Client: Which surface does this nanobody cover? The target is a carrier domain-containing protein from Actinomycetes, possibly just one domain.

Target sequence: MQTQTDVLAEIGELIREVLDGYDPDAVPITRETSFQQDLAFESIDIVVLGTRLTERYGPVVNFPAFLSTLTIQEIIALRVGDLVDYVSAALCRS

Starting binder: ELQLVESGGGLVQAGGSLTVSCAASGDTFGIYVMGWSRQAPGKERELVAEIHFDGSTKYADTVKGRFTISRDNAKNTLYLQMNSLKPEDTAMYYCAAFRFSRRPEDNVHWGQGTQVTVSG

The two are predicted to dock like this:
């Protein structure tokens, strides 16, 4: 059974792995953490995170496909919590 | 650096059709989410249409069924076909491109716009 708190913690660990050189003094990753403003993700980070998500949760989780459902403004404003919600919903429906 | 130039705007009668184009240069076109927004005088800029890498599209409810967005990656060109035009479609139409970048000022690019005026 996966809870949103468990999914947040797992996604946070995957994000830290993707960002290589994670600073242990960095602010914790929360639902409000912004991919663009707080994490400074670039296109390669999106691809790597997507791969890690599919490896962890299976092919029902497809981060690039999720992003394709969003407008540019929604992508700019994307928070880690939005990804948590997507992953949680995808796992409940699979 | 990606540069965007819109063209094809003009005056058209209500019920008419018009295609506007956006030529991209200075970077690889296919890595961007592309879109059209518009701004009428005294109003905020609003989304019109977007197209993603996988070809999926999104439209504002006010234009759905009348406007078609498309892209030609070989020509680095984005298109907006506008049919059944109404006076409320009168606006400056802007091309936009988005990608994730470590520098926030580099992740959205806008053109200077092309004016579409619908009379009648």
């Amino acid at each position: 059974m996966q809870t949103q708190t468990d999914v947040l913690a797992e996604i946070g660990e995957l994000i830290r792995e993707v960002l290589d050189g994670y600073d242990p003094d960095a602010v914790p990753i929360t639902r409000e953490t912004s991919f663009q403003q707080d994490l400074a993700f670039e296109s390669i980070d999106i691809v790597v995170l997507g791969t890690r998500l599919t490896e962890r949760y299976g092919p029902v989780v497809n981060f690039p496909a999720f992003l394709s459902t969003l407008t540019i403004q929604e992508i700019i404003a994307l928070r880690v919590g939005d990804l948590v919600d997507y992953v949680s919903a995808a796992l409940c429906r699979s | 650096e990606l540069q965007l130039v819109e063209s094809g705007g003009g005056l058209v009668q209500a019920g008419g059709s018009l295609t506007v184009s956006c030529a991209a240069s200075g970077d690889t076109f296919g890595i961007y989410v592309m879109g059209w927004s518009r701004q009428a005088p005294g109003k905020e800029r609003e989304l019109v249409a977007e197209i993603h890498f996988d070809g999926s599209t999104k439209y504002a409810d006010t234009v759905k069924g009348r406007f078609t967005i498309s892209r030609d990656n070989a020509k680095n060109t984005l298109y907006l076909q506008m049919n059944s035009l109404k006076p409320e479609d009168t606006a400056m139409y802007y091309c936009a491109a988005f990608r994730f970048s470590r520098r926030p000022e580099d992740n959205v690019h806008w053109g200077q716009g092309t004016q579409v005026t619908v009379s009648g």

Consultant: It covers helices and loops where target Phe41, Ile46, Ile72, Ile75 and Ile76 lie alongside polar Gln36, Glu42 and Ser68. Every structure and binding effect we discuss is computed, not measured. Numbering runs sequentially along each chain, with no antibody scheme.

Client: Would the first step, S101L in the binder's CDR3, make binding worse or better?

Consultant: Worse, by prediction. Ser101 only grazes target Phe41 and Glu42. Leucine gives no reliable pose, so crowding by its larger side chain is just a guess.

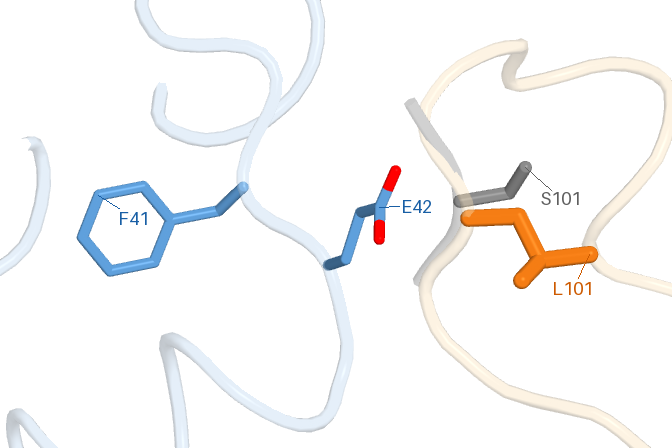
S101L near target Phe41 and Glu42, with the old side chain gray, the new one orange and target residues blue. Only one of the repeated predictions is pictured each time, with dashes for its possible hydrogen bonds; a bond that most other predictions lack is treated as absent in the text.

Client: After F100Y, how well does it bind?

Consultant: Less well than before, the prediction says. Binder Phe100 nestles against target Phe41, Glu42, Ile46 and Ile75. The variant cannot be placed confidently; tyrosine's hydroxyl may suit this largely oily site poorly.

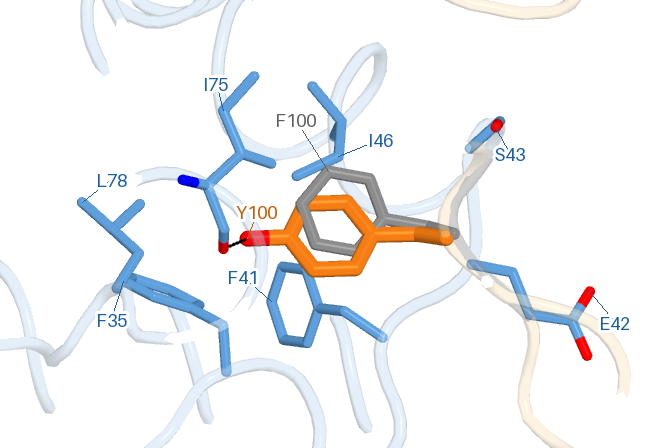
F100Y with target Phe41, Ile46 and Ile75.

Client: Would R99Y compromise the hold?

Consultant: Yes, a weaker hold is expected. Binder Arg99 hardly reaches target Ser43, and tyrosine yields no dependable pose. The contacts don't explain the loss.

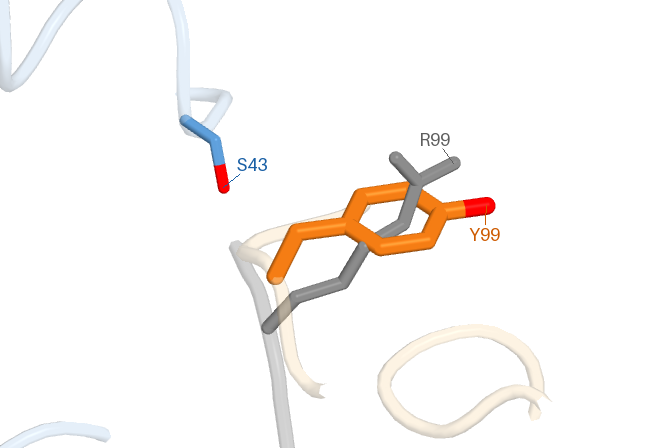
R99Y beside target Ser43.

Client: Would R102L make it worse or better?

Consultant: Predicted binding is worse. Binder Arg102 forms salt bridges with target Glu42 and Asp45 and hydrogen-bonds to the target's Ala40 backbone. Leucine's placement is uncertain, but its side chain can do neither, which plausibly explains the drop.

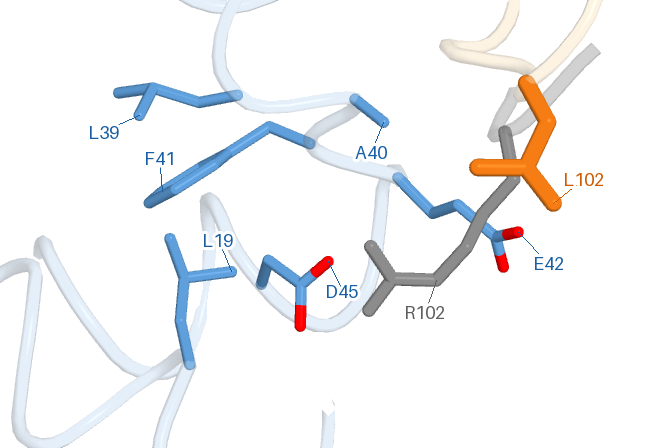
R102L with target Ala40, Glu42 and Asp45.

Client: How does it bind after H52F/D106N?

Consultant: Probably less well, as modelled. In CDR2, His52 rests against target Ser68 and hydrogen-bonds to the target's Leu70 backbone, while binder Asp106 has no lasting contact. No clear pose emerges. Phenylalanine cannot make that bond, but either mutation could be responsible.

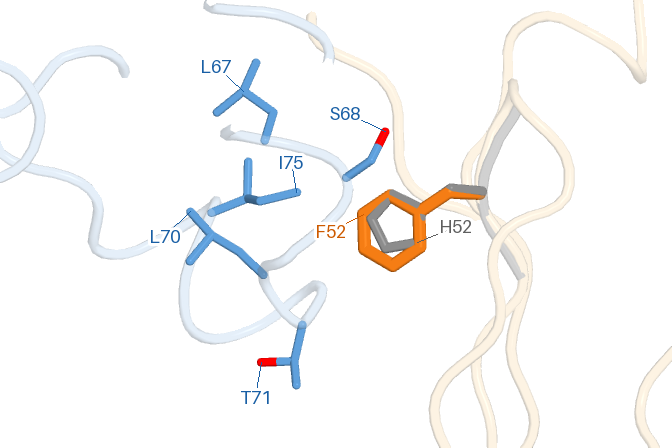
H52F laid onto the earlier pose, near target Ser68 and Leu70.

Client: Is N107S likely to loosen the hold?

Consultant: Unlikely; it is predicted to tighten, so this becomes the working design. Binder Asn107 touches and hydrogen-bonds to target Gln36, which serine only brushes. The smaller residue may let CDR3 settle differently: the binder backbone now bonds to target Gln36, Phe41 and Ser43.

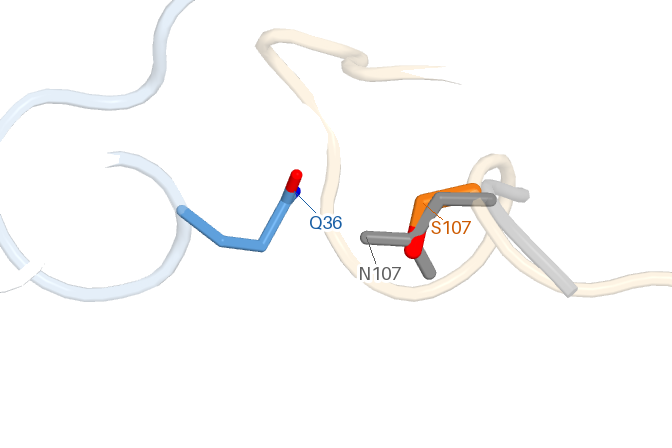
N107S beside target Gln36.

Client: On that design, would S101G be worse or better?

Consultant: Far worse, by prediction. Binder Ser101 uses its backbone to bond with target Gln36 and Phe41. The glycine variant has no trustworthy pose; added flexibility may unsettle that arrangement.

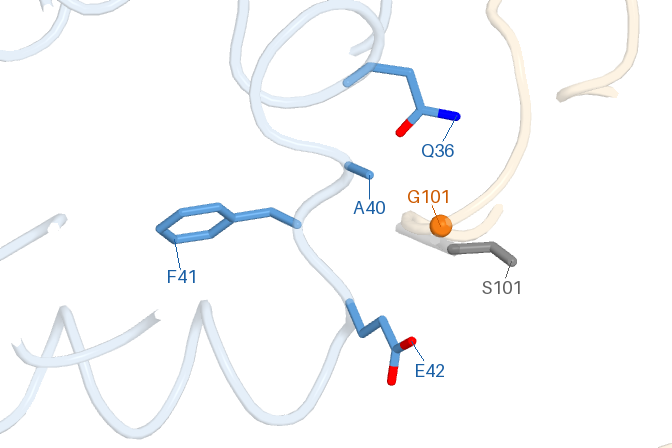
S101G with target Gln36 and Phe41.

Client: How well does it bind with F100N?

Consultant: Much less well, as computed. Binder Phe100 fills its hydrophobic site and makes backbone bonds to target Ser43. Small, polar asparagine gives no convincing pose and presumably cannot replace the ring's packing.

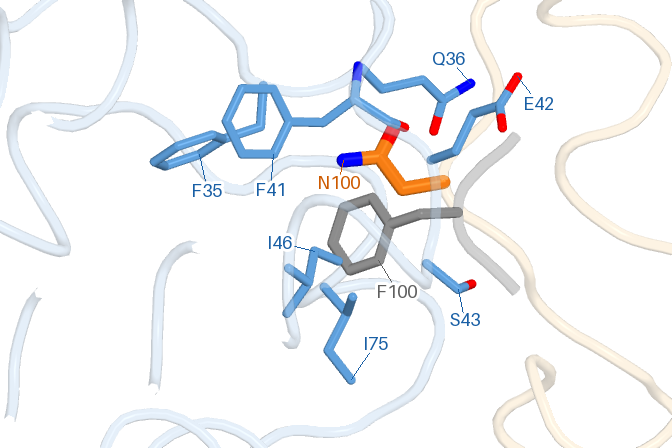
F100N with target Phe41, Ser43, Ile46 and Ile75.

Client: Would S101T compromise the hold?

Consultant: Unlikely; the predicted hold stays about the same, and the working design keeps serine. Threonine retains the backbone bond to target Phe41 but loses the one to target Gln36. Binder Phe100 and Pro104 now touch that glutamine, and binder Leu47 meets target Thr71, perhaps compensating.

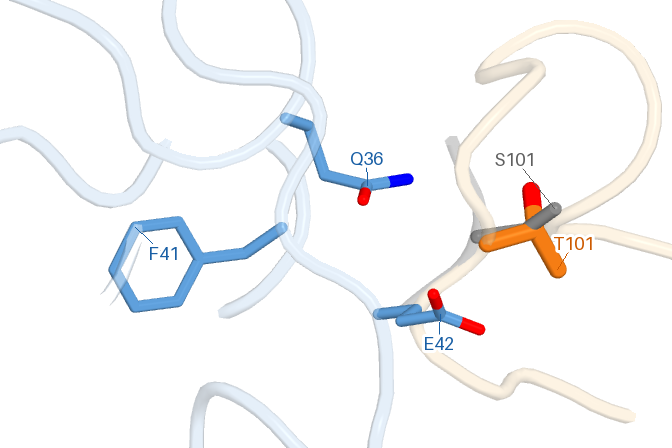
S101T with target Gln36, Phe41 and Glu42.

Client: Would H52N/S107N make binding worse or better?

Consultant: Far worse in the prediction, with no settled pose. It replaces the histidine bonded to target Leu70 and reverses the earlier gain beside target Gln36. This step cannot separate their effects.

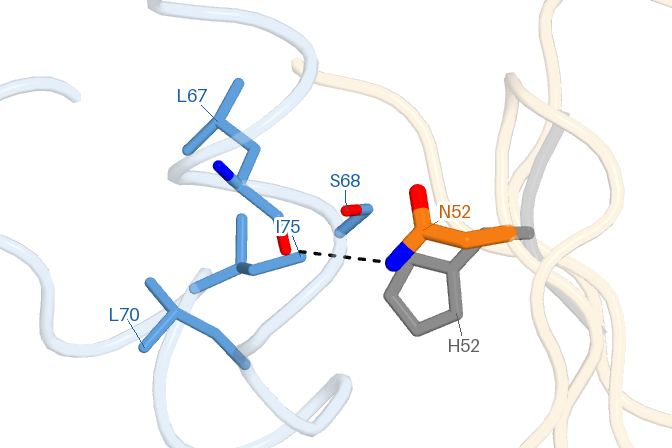
H52N with target Ser68 and Leu70.

Client: After F53S, how well does it bind?

Consultant: Better, as modelled, and the mutation joins the working design. Neither residue at binder position 53 contacts the target steadily, and the binder's backbone bonds from Phe100 and Ser101 to the side chains of target Ser43 and Gln36 disappear. The contacts leave this gain unexplained.

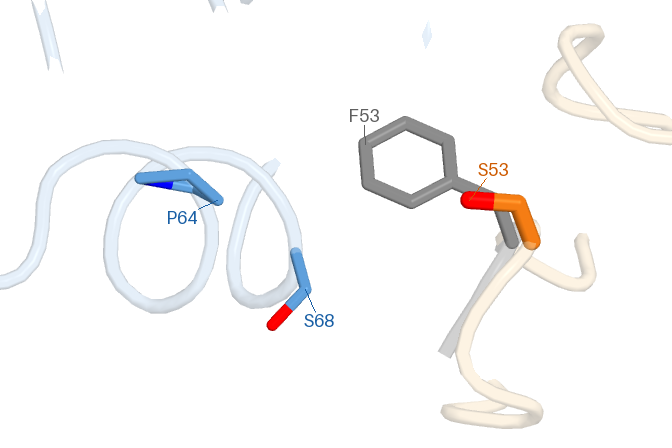
F53S with target Pro64 and Ser68.

Client: Might Y32M in CDR1 weaken the hold?

Consultant: Unlikely; the computed hold is about unchanged, so the working design stays put. Tyr32 has no steady partner, whereas methionine lies against target Leu67. The backbones of binder Gly30 and Phe100 also gain bonds to target Ser43, without evident benefit.

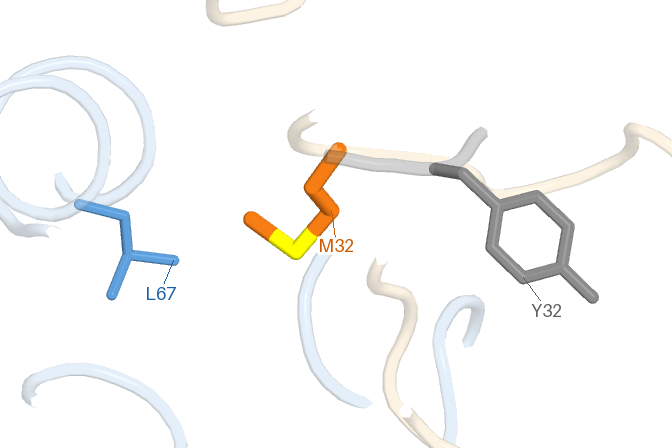
Y32M beside target Leu67.

Client: Would F98Y/V108A be worse or better?

Consultant: Worse, by prediction. Tyrosine keeps binder Phe98's contacts with target Ile72, Ile75 and Ile76 and adds a hydrogen bond to target Gln36. Alanine loses binder Val108's contact with target Ile76. Lost packing or a partly buried hydroxyl might outweigh the new bonds, including those CDR3's backbone gains.

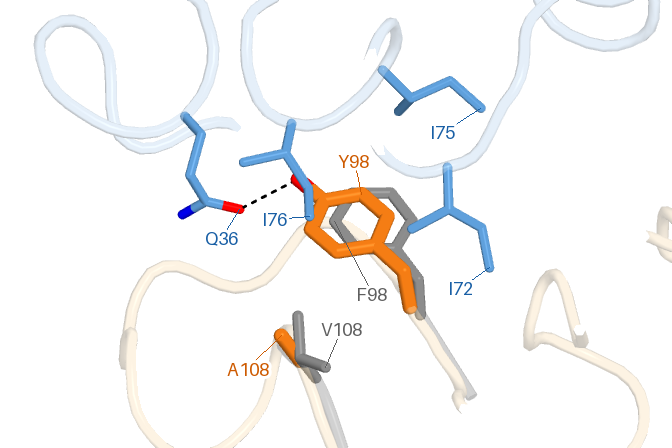
F98Y/V108A with target Gln36, Ile72, Ile75 and Ile76.

Client: How does it bind after D54H?

Consultant: Much less well, according to the prediction. Binder Asp54 hydrogen-bonds to target Ser68, while histidine finds no stable contact. A short hydrogen-bond acceptor seems to suit this spot.

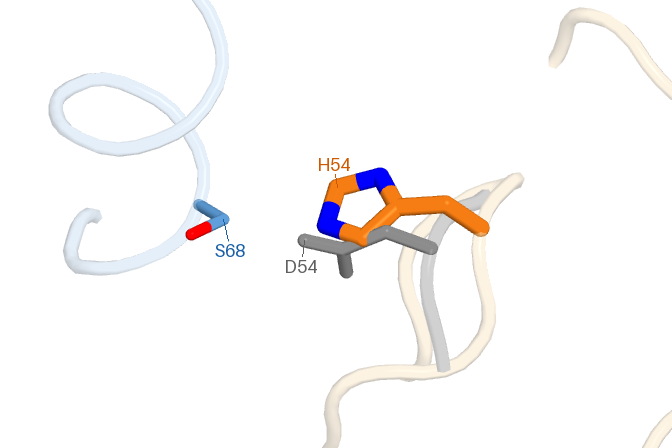
D54H beside target Ser68.

Client: Would H52N alone compromise the hold?

Consultant: Yes, a large loss is predicted. Asparagine drops histidine's bond to the target's Leu70 backbone and only skims target Ser68. Binder Lys58 also shifts its bond from the backbone of target Thr69 to that of target Ser68. Polarity without histidine's shape appears insufficient.

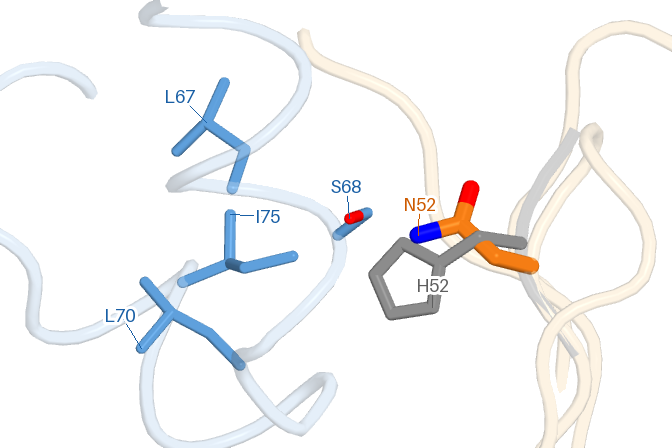
H52N with target Leu67, Ser68 and Leu70.

Client: Would H52Y/S56G make it worse or better?

Consultant: Far worse, as computed, with no reliable pose. Tyrosine may be too bulky to reproduce histidine's bond to target Leu70. Binder Ser56 scarcely meets target Ser68, but glycine could loosen CDR2, so neither mutation takes sole blame.

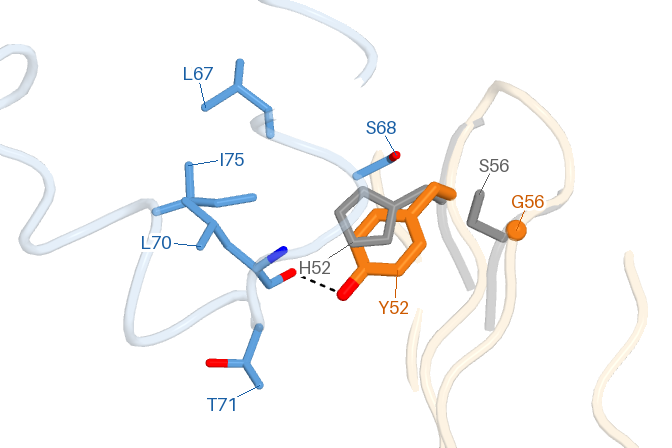
H52Y/S56G with target Ser68 and Leu70.

Client: After E50Y, how well does it bind?

Consultant: It is expected to bind far less well. Binder Glu50 sits against target Thr71 and Ile72 and hydrogen-bonds to the latter's backbone. The variant's pose is unresolved; a bulky ring probably cannot mimic the carboxylate.

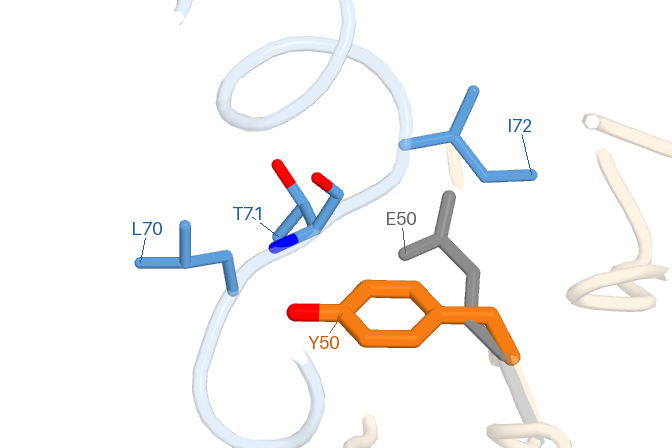
E50Y laid onto the earlier pose, with target Leu70, Thr71 and Ile72.

Client: Would F29S/Y32M compromise the hold?

Consultant: Unlikely; the predicted hold tightens, and both mutations are kept. Neither original residue has a steady contact, nor does binder Ser29. Methionine again meets target Leu67, and binder Gly30 bonds to target Ser43. Since Y32M alone changes little, F29S appears to contribute, by itself or with methionine, though the contacts don't show how.

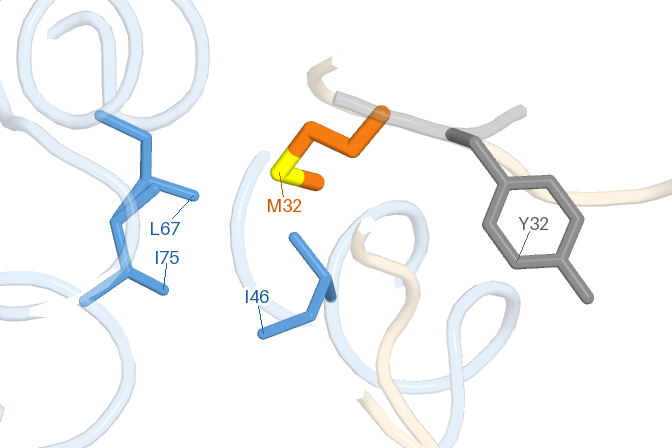
Y32M with target Ile46, Leu67 and Ile75.

Client: Which design is best overall?

Consultant: The one carrying F29S/Y32M/F53S/N107S. It is predicted to bind far better than the start, with moderate confidence in its interface.

Final sequence: ELQLVESGGGLVQAGGSLTVSCAASGDTSGIMVMGWSRQAPGKERELVAEIHSDGSTKYADTVKGRFTISRDNAKNTLYLQMNSLKPEDTAMYYCAAFRFSRRPEDSVHWGQGTQVTVSG

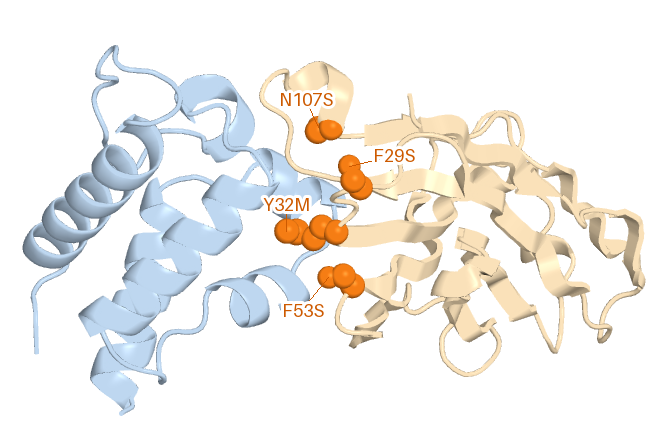
The final complex, with the target pale blue, the binder pale orange and side chains that differ from the start as orange spheres.

Client: So what does this target want from a binder?

Consultant: The predictions favor a hydrophobic center: binder Phe100 against target Phe41, Ile46 and Ile75, with binder Val33, Phe98 and Val108 covering target Ile72, Ile75 and Ile76 between them. Around it they favor well-fitted polar groups. Binder Glu50, His52 and Lys58 bond to the target's backbone, binder Asp54 to target Ser68, and the positive binder Arg102 pairs with target Glu42.

Elsewhere on the binder, they favor serine or threonine at 101, serine at 53 and 107, and Ser29 together with Met32. They discourage making position 100 more polar, putting glycine or leucine at 101, and the tested replacements of Glu50, His52, Asp54, Arg99 and Arg102. Extra contacts alone are no assurance of better predicted binding.